# Minibinder mutations against an Acinetobacter invasion associated locus B family protein

The target was an invasion associated locus B family protein from Acinetobacter.

Target sequence: MSKGPISILHVNHQYIVNIGEKHLKDNPAFIHIDNKEILQEREGLFRNGSELIKQFKGGNYAFTRFQNNKKQLIENKISLDGFTDAFNDMEAQFSKLGADRNYSF

Starting binder: SEAEAIEALKEKVRSNSALREFLKEQMRAGFLDKLHRLHVGPKGPLSLSPKAQKRLRREVKEVLRAQ

This is the structural model for those sequences.
Amino acid sequence: MSKGPISILHVNHQYIVNIGEKHLKDNPAFIHIDNKEILQEREGLFRNGSELIKQFKGGNYAFTRFQNNKKQLIENKISLDGFTDAFNDMEAQFSKLGADRNYSF
Amino acid sequence: SEAEAIEALKEKVRSNSALREFLKEQMRAGFLDKLHRLHVGPKGPLSLSPKAQKRLRREVKEVLRAQ
């Protein structure tokens, strides 16, 4: 089972960043990239993830923290090496699927 | 692995009420048909193949319908 604390979702015209898993309900998750300011959102759901993604592209490490539903504090230091390449691959796939469109049902 | 990344998102959907409700809204509007995911974990970023993204979209919808 993957234990990835960060999920990037491209859906509609939005980028969503979701931090952590099995959160204590309504509790915040926290993230900062390198020495930048700490950001937080309820259950780690960043609905406007574009700015955070810009920081991922320019950053070296993401530091995340959240409390899970067993009240355990979970902290991670995550390498962002290869992030830009992986993100560009996802975007190329998204654009290709959009160009083909599912209108032909 | 890609299978592990897919299962990890499914577990987030089951356990994270904010994410689940957001994704249900997107599903009702038909936007999950193009959902793409990038996984960033302890081993670094993982981009999913087109087949894995298609499987992800299908299986996430199944979990959402069960919730």
């Amino acid at each position: 089972m993957s234990k990835g604390p960060i999920s990037i979702l491209h859906v509609n015209h939005q980028y969503i960043v979701n931090i952590g898993e099995k959160h204590l309900k309504d509790n915040p998750a926290f993230i900062h990239i390198d020495n930048k300011e700490i950001l937080q959102e309820r259950e780690g759901l960043f609905r406007n993830g574009s700015e955070l993604i810009k920081q991922f592209k320019g950053g070296n490490y993401a530091f995340t923290r959240f409390q899970n539903n067993k009240k355990q504090l979970i902290e991670n230091k995550i390498s962002l090496d290869g992030f830009t390449d992986a993100f560009n691959d996802m975007e190329a796939q998204f654009s290709k699927l959009g160009a083909d469109r599912n209108y032909s049902f | 692995s890609e299978a592990e990344a897919i299962e990890a998102l499914k577990e987030k959907v089951r356990s994270n009420s904010a994410l689940r409700e957001f994704l249900k809204e997107q599903m009702r509007a038909g936007f999950l048909d193009k959902l793409h995911r990038l996984h960033v974990g302890p081993k670094g970023p993982l981009s999913l193949s087109p087949k894995a993204q298609k499987r992800l979209r299908r299986e996430v919808k199944e979990v959402l319908r069960a919730q």

Every structure and effect reported here came from computational prediction, and none was measured.

## 1. Ser47→Phe

Binder Ser47, in a loop, lay against target Ala86 and hydrogen-bonded to Asp89. The mutant ranked lower than its parent, the starting design. The ring reached target Asp89, Met90 and Gln93 but had no hydroxyl to offer the carboxylate, a loss that probably outweighed the added surface.

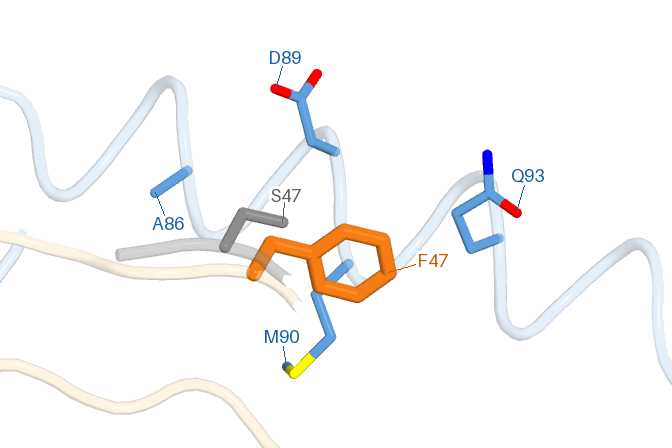
Ser47→Phe by target Ala86, Asp89, Met90 and Gln93, with the old side chain gray, the new one orange and target residues blue. In every panel, a dashed line is a polar contact in that particular model; only those that persist from model to model count as bonds in the text.

## 2. Lys34→Ile + Gly44→Ala

In the binder's loops, Lys34 rested on target Phe94, Leu97 and Gly98, while Gly44 grazed Ser79. The ranking was essentially unchanged, and the parent stayed. The binder shifted, leaving Ile34 brushing target Leu9, His10 and Val11 and Ala44 without a lasting partner. New contacts with target Arg42 may have offset those lost.

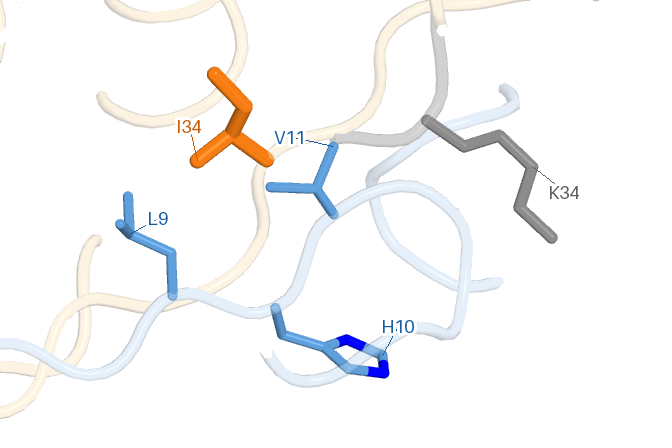
Lys34→Ile near target Leu9, His10 and Val11, with the old binder laid onto the new pose.

## 3. Leu38→Asn

Leu38, on the binder's strand, paired its backbone with target Ile8 and set its side chain among Ile8, Phe83, Ala86 and Phe87. The mutant was predicted to bind more weakly. Asn38 kept the pairing and hydrogen-bonded to the backbone of target Ala86, but lost both phenylalanines. A polar amide seemed a poor filling for this hydrophobic pocket.

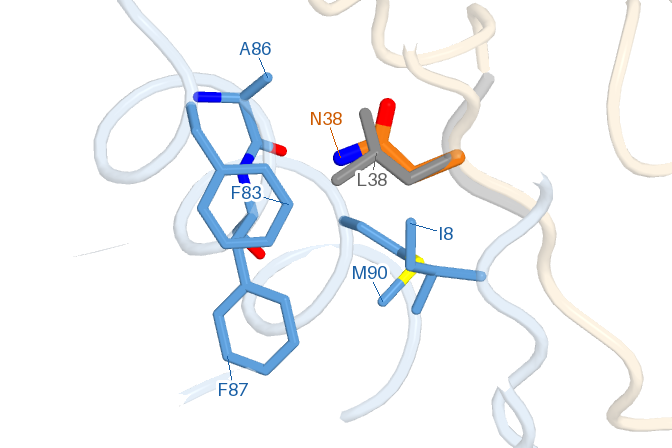
Leu38→Asn among target Ile8, Phe83, Ala86, Phe87 and Met90.

## 4. Arg57→Lys

Arg57, in the binder's third helix, only skimmed target Leu97. This mutation ranked lower. Lys57 kept the charge but had no steady partner, and binder Phe22 lost target Val11. So marginal a position offered no clear explanation.

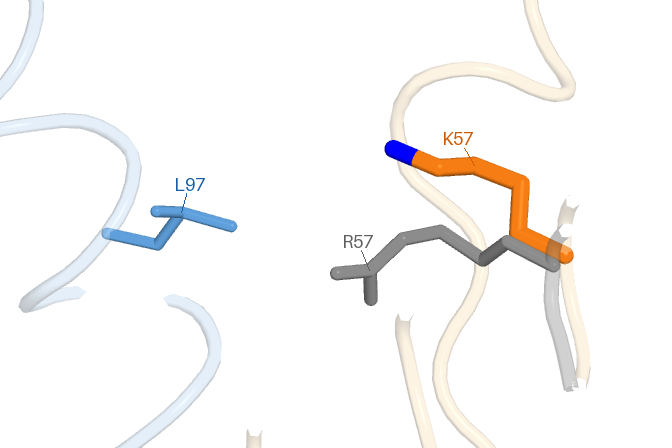
Arg57→Lys near target Leu97.

## 5. Gln53→Ile

Also in the third helix, binder Gln53 made slight contact with target Met90 and Gln93. Predicted binding became far weaker. Ile53 met target Leu97, while binder Lys34 lost Leu97 and Gly98. The branched side chain may have displaced that loop, though the contacts hardly accounted for so large a drop.

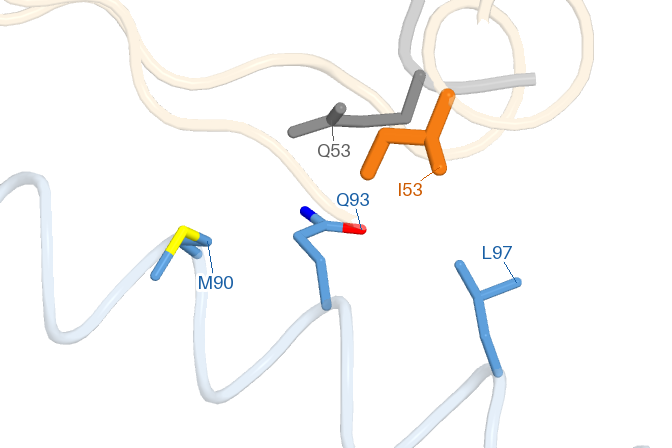
Gln53→Ile beside target Met90, Gln93 and Leu97.

## 6. Leu35→Arg

Binder Leu35, just before the strand, leaned on target Leu9. The variant ranked below the parent. Arg35 merely grazed target His10, and the binder moved, breaking first-helix contacts with target Asn18 and Lys22. A charged group was probably ill suited to covering the nonpolar Leu9.

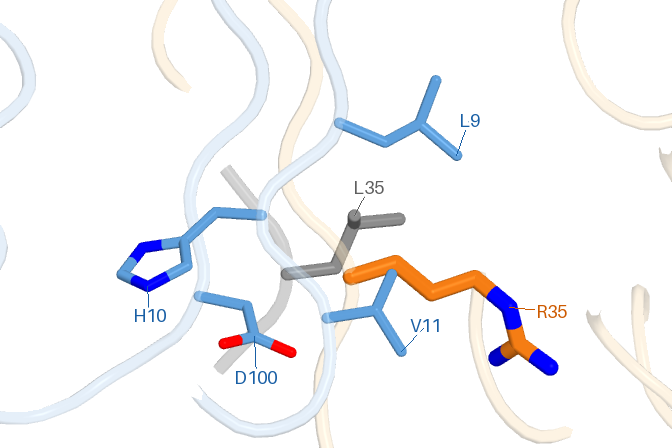
Leu35→Arg near target Leu9, His10, Val11 and Asp100.

## 7. Ser15→Tyr + Asp33→Phe

Ser15, in the binder's first helix, touched target Lys22 and hydrogen-bonded to its backbone; loop residue Asp33 brushed target Leu97. Together the mutations were predicted to weaken binding. Tyr15 stayed against Lys22 without the hydrogen bond, and Phe33 only skimmed target Asn12. This step alone could not separate their effects.

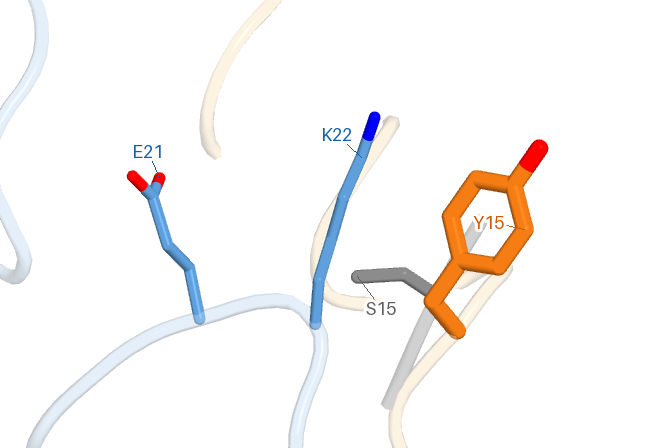
Ser15→Tyr beside target Glu21 and Lys22.

## 8. Phe31→Tyr + Leu35→Val

Binder loop residues Phe31 and Leu35 lay against target Asn12 and Leu9, respectively. The pair ranked lower. Tyr31 kept Asn12, and Val35 touched both Leu9 and Val11, although binder Ser15 lost its bond to target Lys22. The local contacts gave no evident reason for the decline.

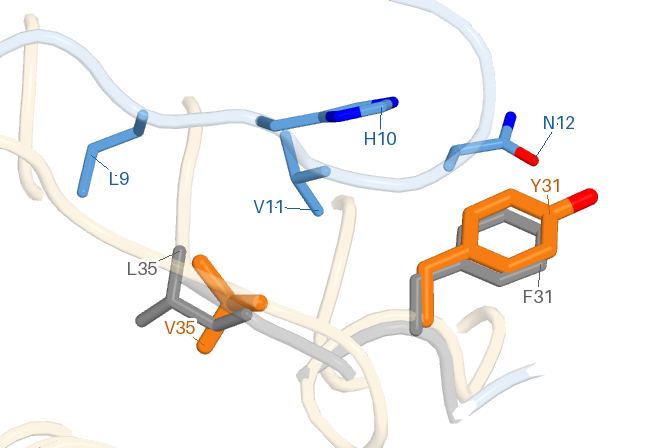
Leu35→Val and Phe31→Tyr along target Leu9, His10, Val11 and Asn12.

## 9. Ser15→Tyr

Here binder Ser15, hydrogen-bonded to the backbone of target Lys22, was replaced alone. Predicted binding was about the same, and the parent was retained. The ring's contact with Lys22 perhaps made up for the missing bond. This suggested that the loss in step 7 came from Asp33→Phe or the combination.

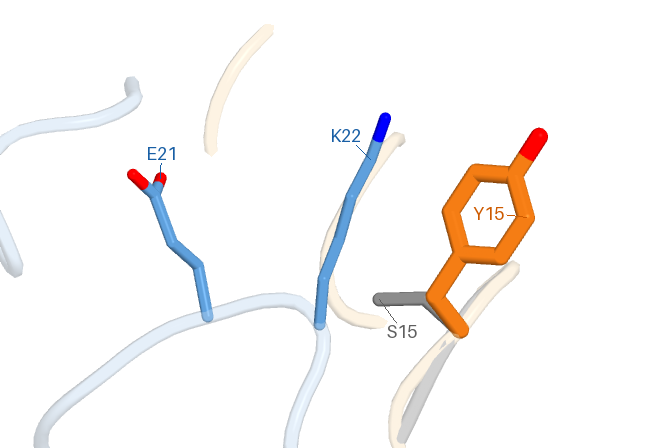
Ser15→Tyr next to target Glu21 and Lys22.

## 10. Leu19→Phe + Leu38→Lys

Leu19, in the binder's second helix, lightly touched target Leu9, Asn18 and Leu45; Leu38 filled the pocket at target Ile8, Phe83, Ala86 and Phe87. The double mutant ranked far lower. Phe19 reached target Leu9, but Lys38 held no steady contact, even through its backbone, and the binder shifted. The cost of burying a charge was a plausible cause, though Phe19 could have contributed.

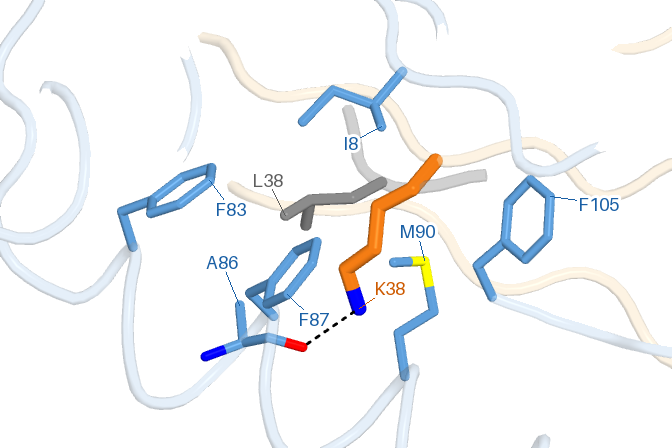
Leu38→Lys with target Ile8, Phe83, Ala86, Phe87, Met90 and Phe105.

## 11. His36→Phe

His36, on the binder's strand, paired backbones with target His10 and faced Met90, Gln93, Phe94 and Leu97. The mutant was predicted to bind more tightly and became the parent. Phe36 kept the same partners, and binder Leu35 gained target Val11. A less polar ring may have suited this largely hydrophobic helix face.

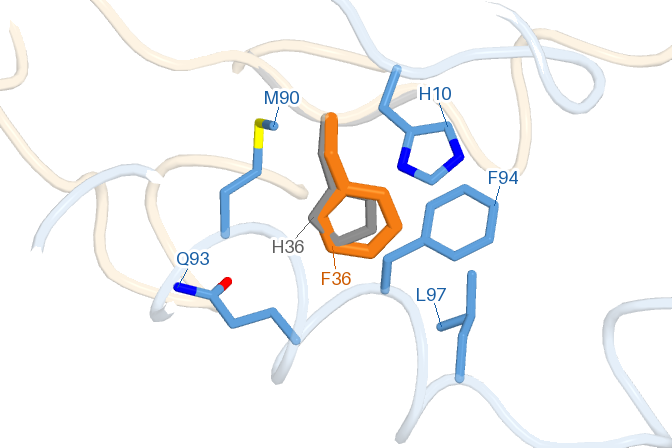
His36→Phe with target His10, Met90, Gln93, Phe94 and Leu97.

## 12. Leu19→Phe + Arg57→Lys

In the new parent, binder Leu19 rested on target Leu45, and Arg57 had no steady target contact. The ranking fell sharply. Phe19 left Leu45 for target Leu9 and Asn18, while Lys57 remained unengaged. The ring may have fitted poorly, but Arg57→Lys had already ranked lower alone, so neither mutation could take all the blame.

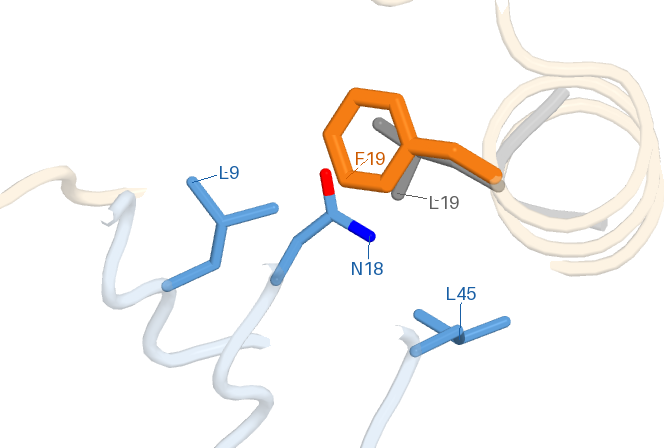
Leu19→Phe among target Leu9, Asn18 and Leu45.

## 13. Leu35→Val

Binder Leu35 now covered target Leu9 and Val11. With valine there, predicted binding was weaker. Both partners remained, and binder Glu25 gained a salt bridge to target Arg47. The shorter side chain perhaps covered the patch less fully, which could also have contributed in step 8.

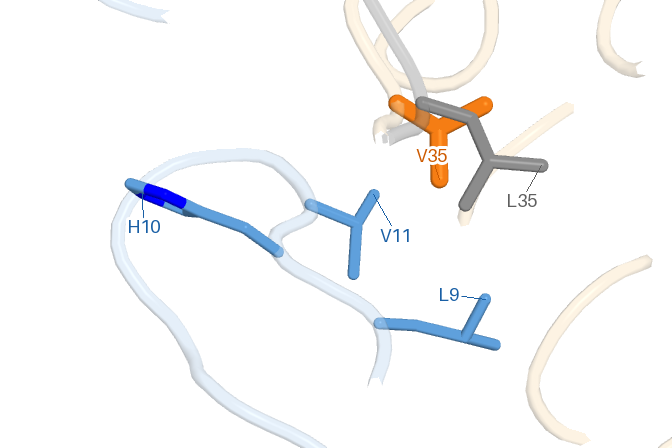
Leu35→Val over target Leu9, His10 and Val11.

## 14. Lys12→Tyr + Phe31→His

Lys12, in the binder's first helix, touched target Ser7 and hydrogen-bonded to the Asn18 side chain and the backbones of Pro5, Asn18 and Gly20. Binder Phe31 lay against target Asn12. This combination ranked lower. Tyr12 instead bonded to the backbone of target Gly4 and touched Glu21, while His31 added a hydrogen bond to Asn12. Losing the lysine's network was a likely cost, though it was not isolated.

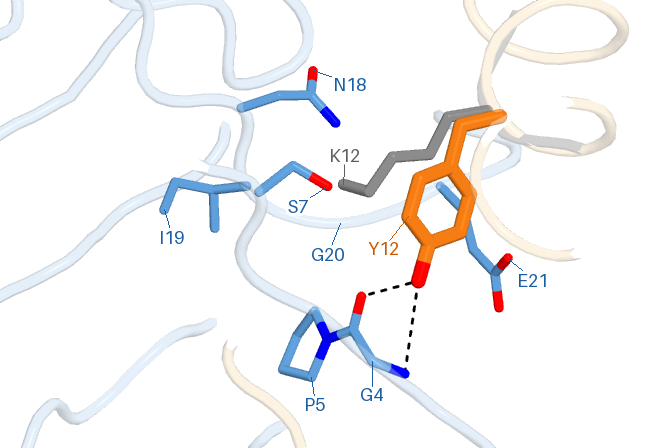
Lys12→Tyr near target Gly4, Pro5, Ser7, Asn18, Gly20 and Glu21.

## 15. Leu9→Phe + Lys34→Arg

The binder's Leu9, in the first helix, grazed target Ser7 and Leu9, while its Lys34 lay along target Phe94 and Leu97. Predicted binding tightened, and both mutations were carried forward. Phe9 made fuller contact with Ser7 and Leu9; Arg34 added target Gly98 and a hydrogen bond to the backbone of Phe94. The larger ring, the guanidinium's bond or both could have been responsible.

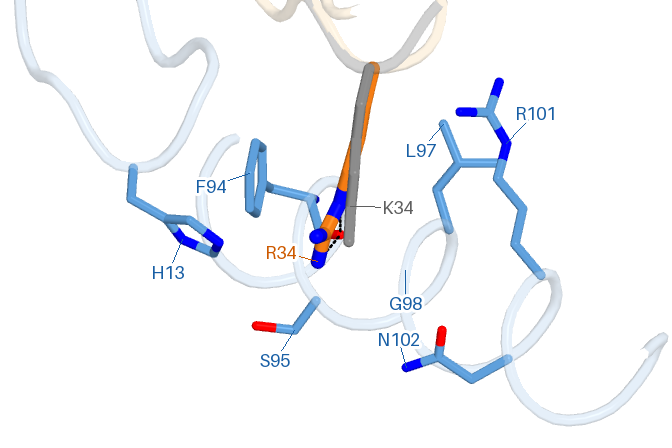
Lys34→Arg near target Phe94, Leu97, Gly98 and Arg101.

## 16. Gln26→Ile

Gln26, in the binder's second helix, sat against target Val11. The mutant ranked level with the parent and was not kept. Ile26 touched the same valine, and binder Glu25 gained a salt bridge to target Arg47. Extra hydrophobicity apparently added little here.

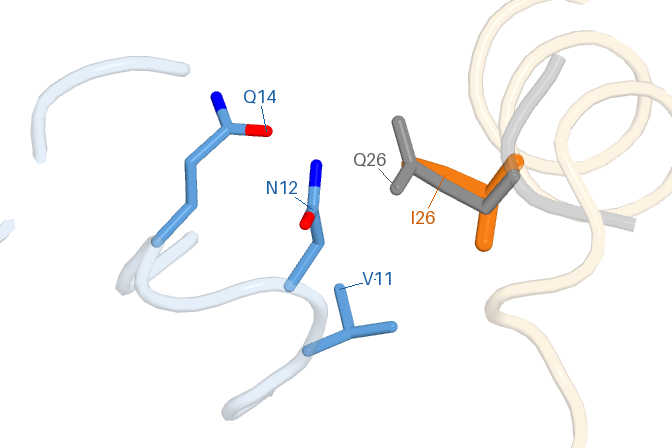
Gln26→Ile beside target Val11, Asn12 and Gln14.

## 17. Lys12→Gln

Binder Lys12 now touched target Pro5 and hydrogen-bonded to Asn18 and the backbones of Pro5 and Gly20. The mutant ranked higher and became the parent. Gln12 preserved both backbone bonds and added one to target Ser7, while binder Asn16 took over bonding to Asn18. Unlike tyrosine, the slim amide seemed to fit this polar site, where it could both donate and accept hydrogen bonds.

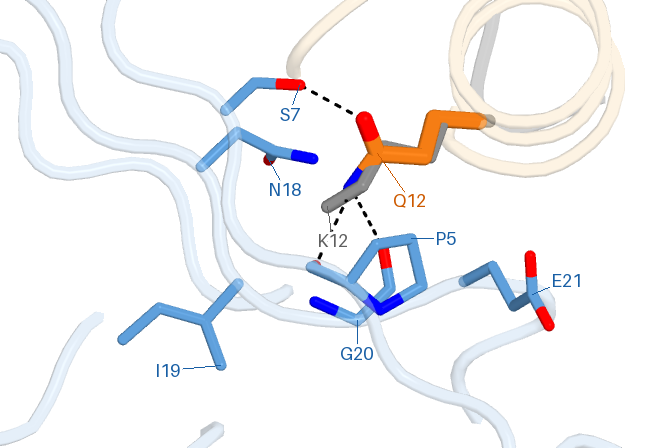
Lys12→Gln among target Pro5, Ser7, Asn18 and Gly20.

## 18. Phe36→His

This reversion replaced binder Phe36, which paired with target His10 and contacted Met90, Gln93, Phe94 and Leu97. Predicted binding hardly changed, and Phe36 stayed. Histidine kept all those partners. The advantage in step 11 may therefore have depended on the surrounding sequence, which had since changed.

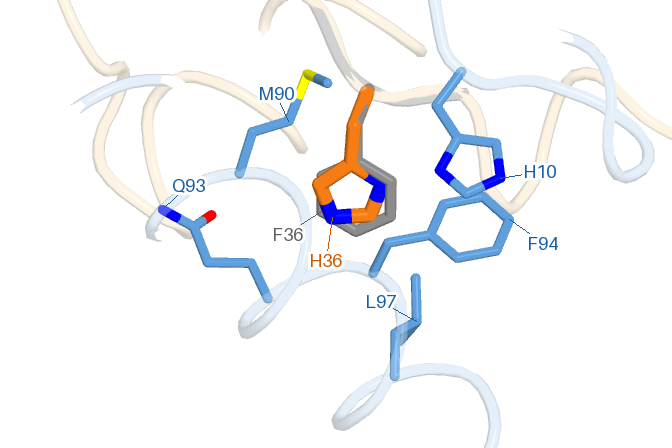
Phe36→His with target His10, Met90, Gln93, Phe94 and Leu97.

## The final design

The best design, from step 17, carried Leu9→Phe + Lys12→Gln + Lys34→Arg + His36→Phe. It ranked far higher than the start, and its interface was predicted with confidence.

Final binder: SEAEAIEAFKEQVRSNSALREFLKEQMRAGFLDRLFRLHVGPKGPLSLSPKAQKRLRREVKEVLRAQ

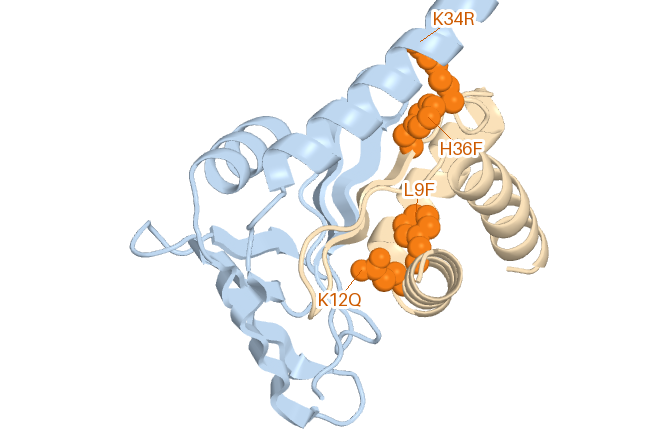
The whole final complex, with the target pale blue, the binder pale orange and side chains that differ from the start as orange spheres.

## What the predictions favored

The predictions favored a binder strand whose residues 36, 38 and 40 paired backbones with target His10, Ile8 and Ile6. Position 38 called for a hydrophobic side chain to fill the pocket at target Phe83 and Phe87, and leucine outranked asparagine. Position 36 suited a ring against target Met90, Phe94 and Leu97, with phenylalanine's edge over histidine uncertain. At position 35, leucine covered target Leu9 and Val11 better than shorter or charged replacements, judging by the rankings.

Around this core, the predictions favored compact hydrogen-bonding residues: Gln12 by target Pro5, Ser7 and Gly20, and Ser47 by target Asp89. Phe9 on the target's strand and Arg34 on its helix were supported only as a pair. Binder positions 15 and 26 tolerated the replacements tried.

The changes to avoid were polar or charged residues at 38, a bulky ring at 47 and, on evidence from double mutants only, rings at 12 and 19. Binder Gln53 and Arg57 were also best left alone, since replacing either lowered the ranking despite their slight contact with the target.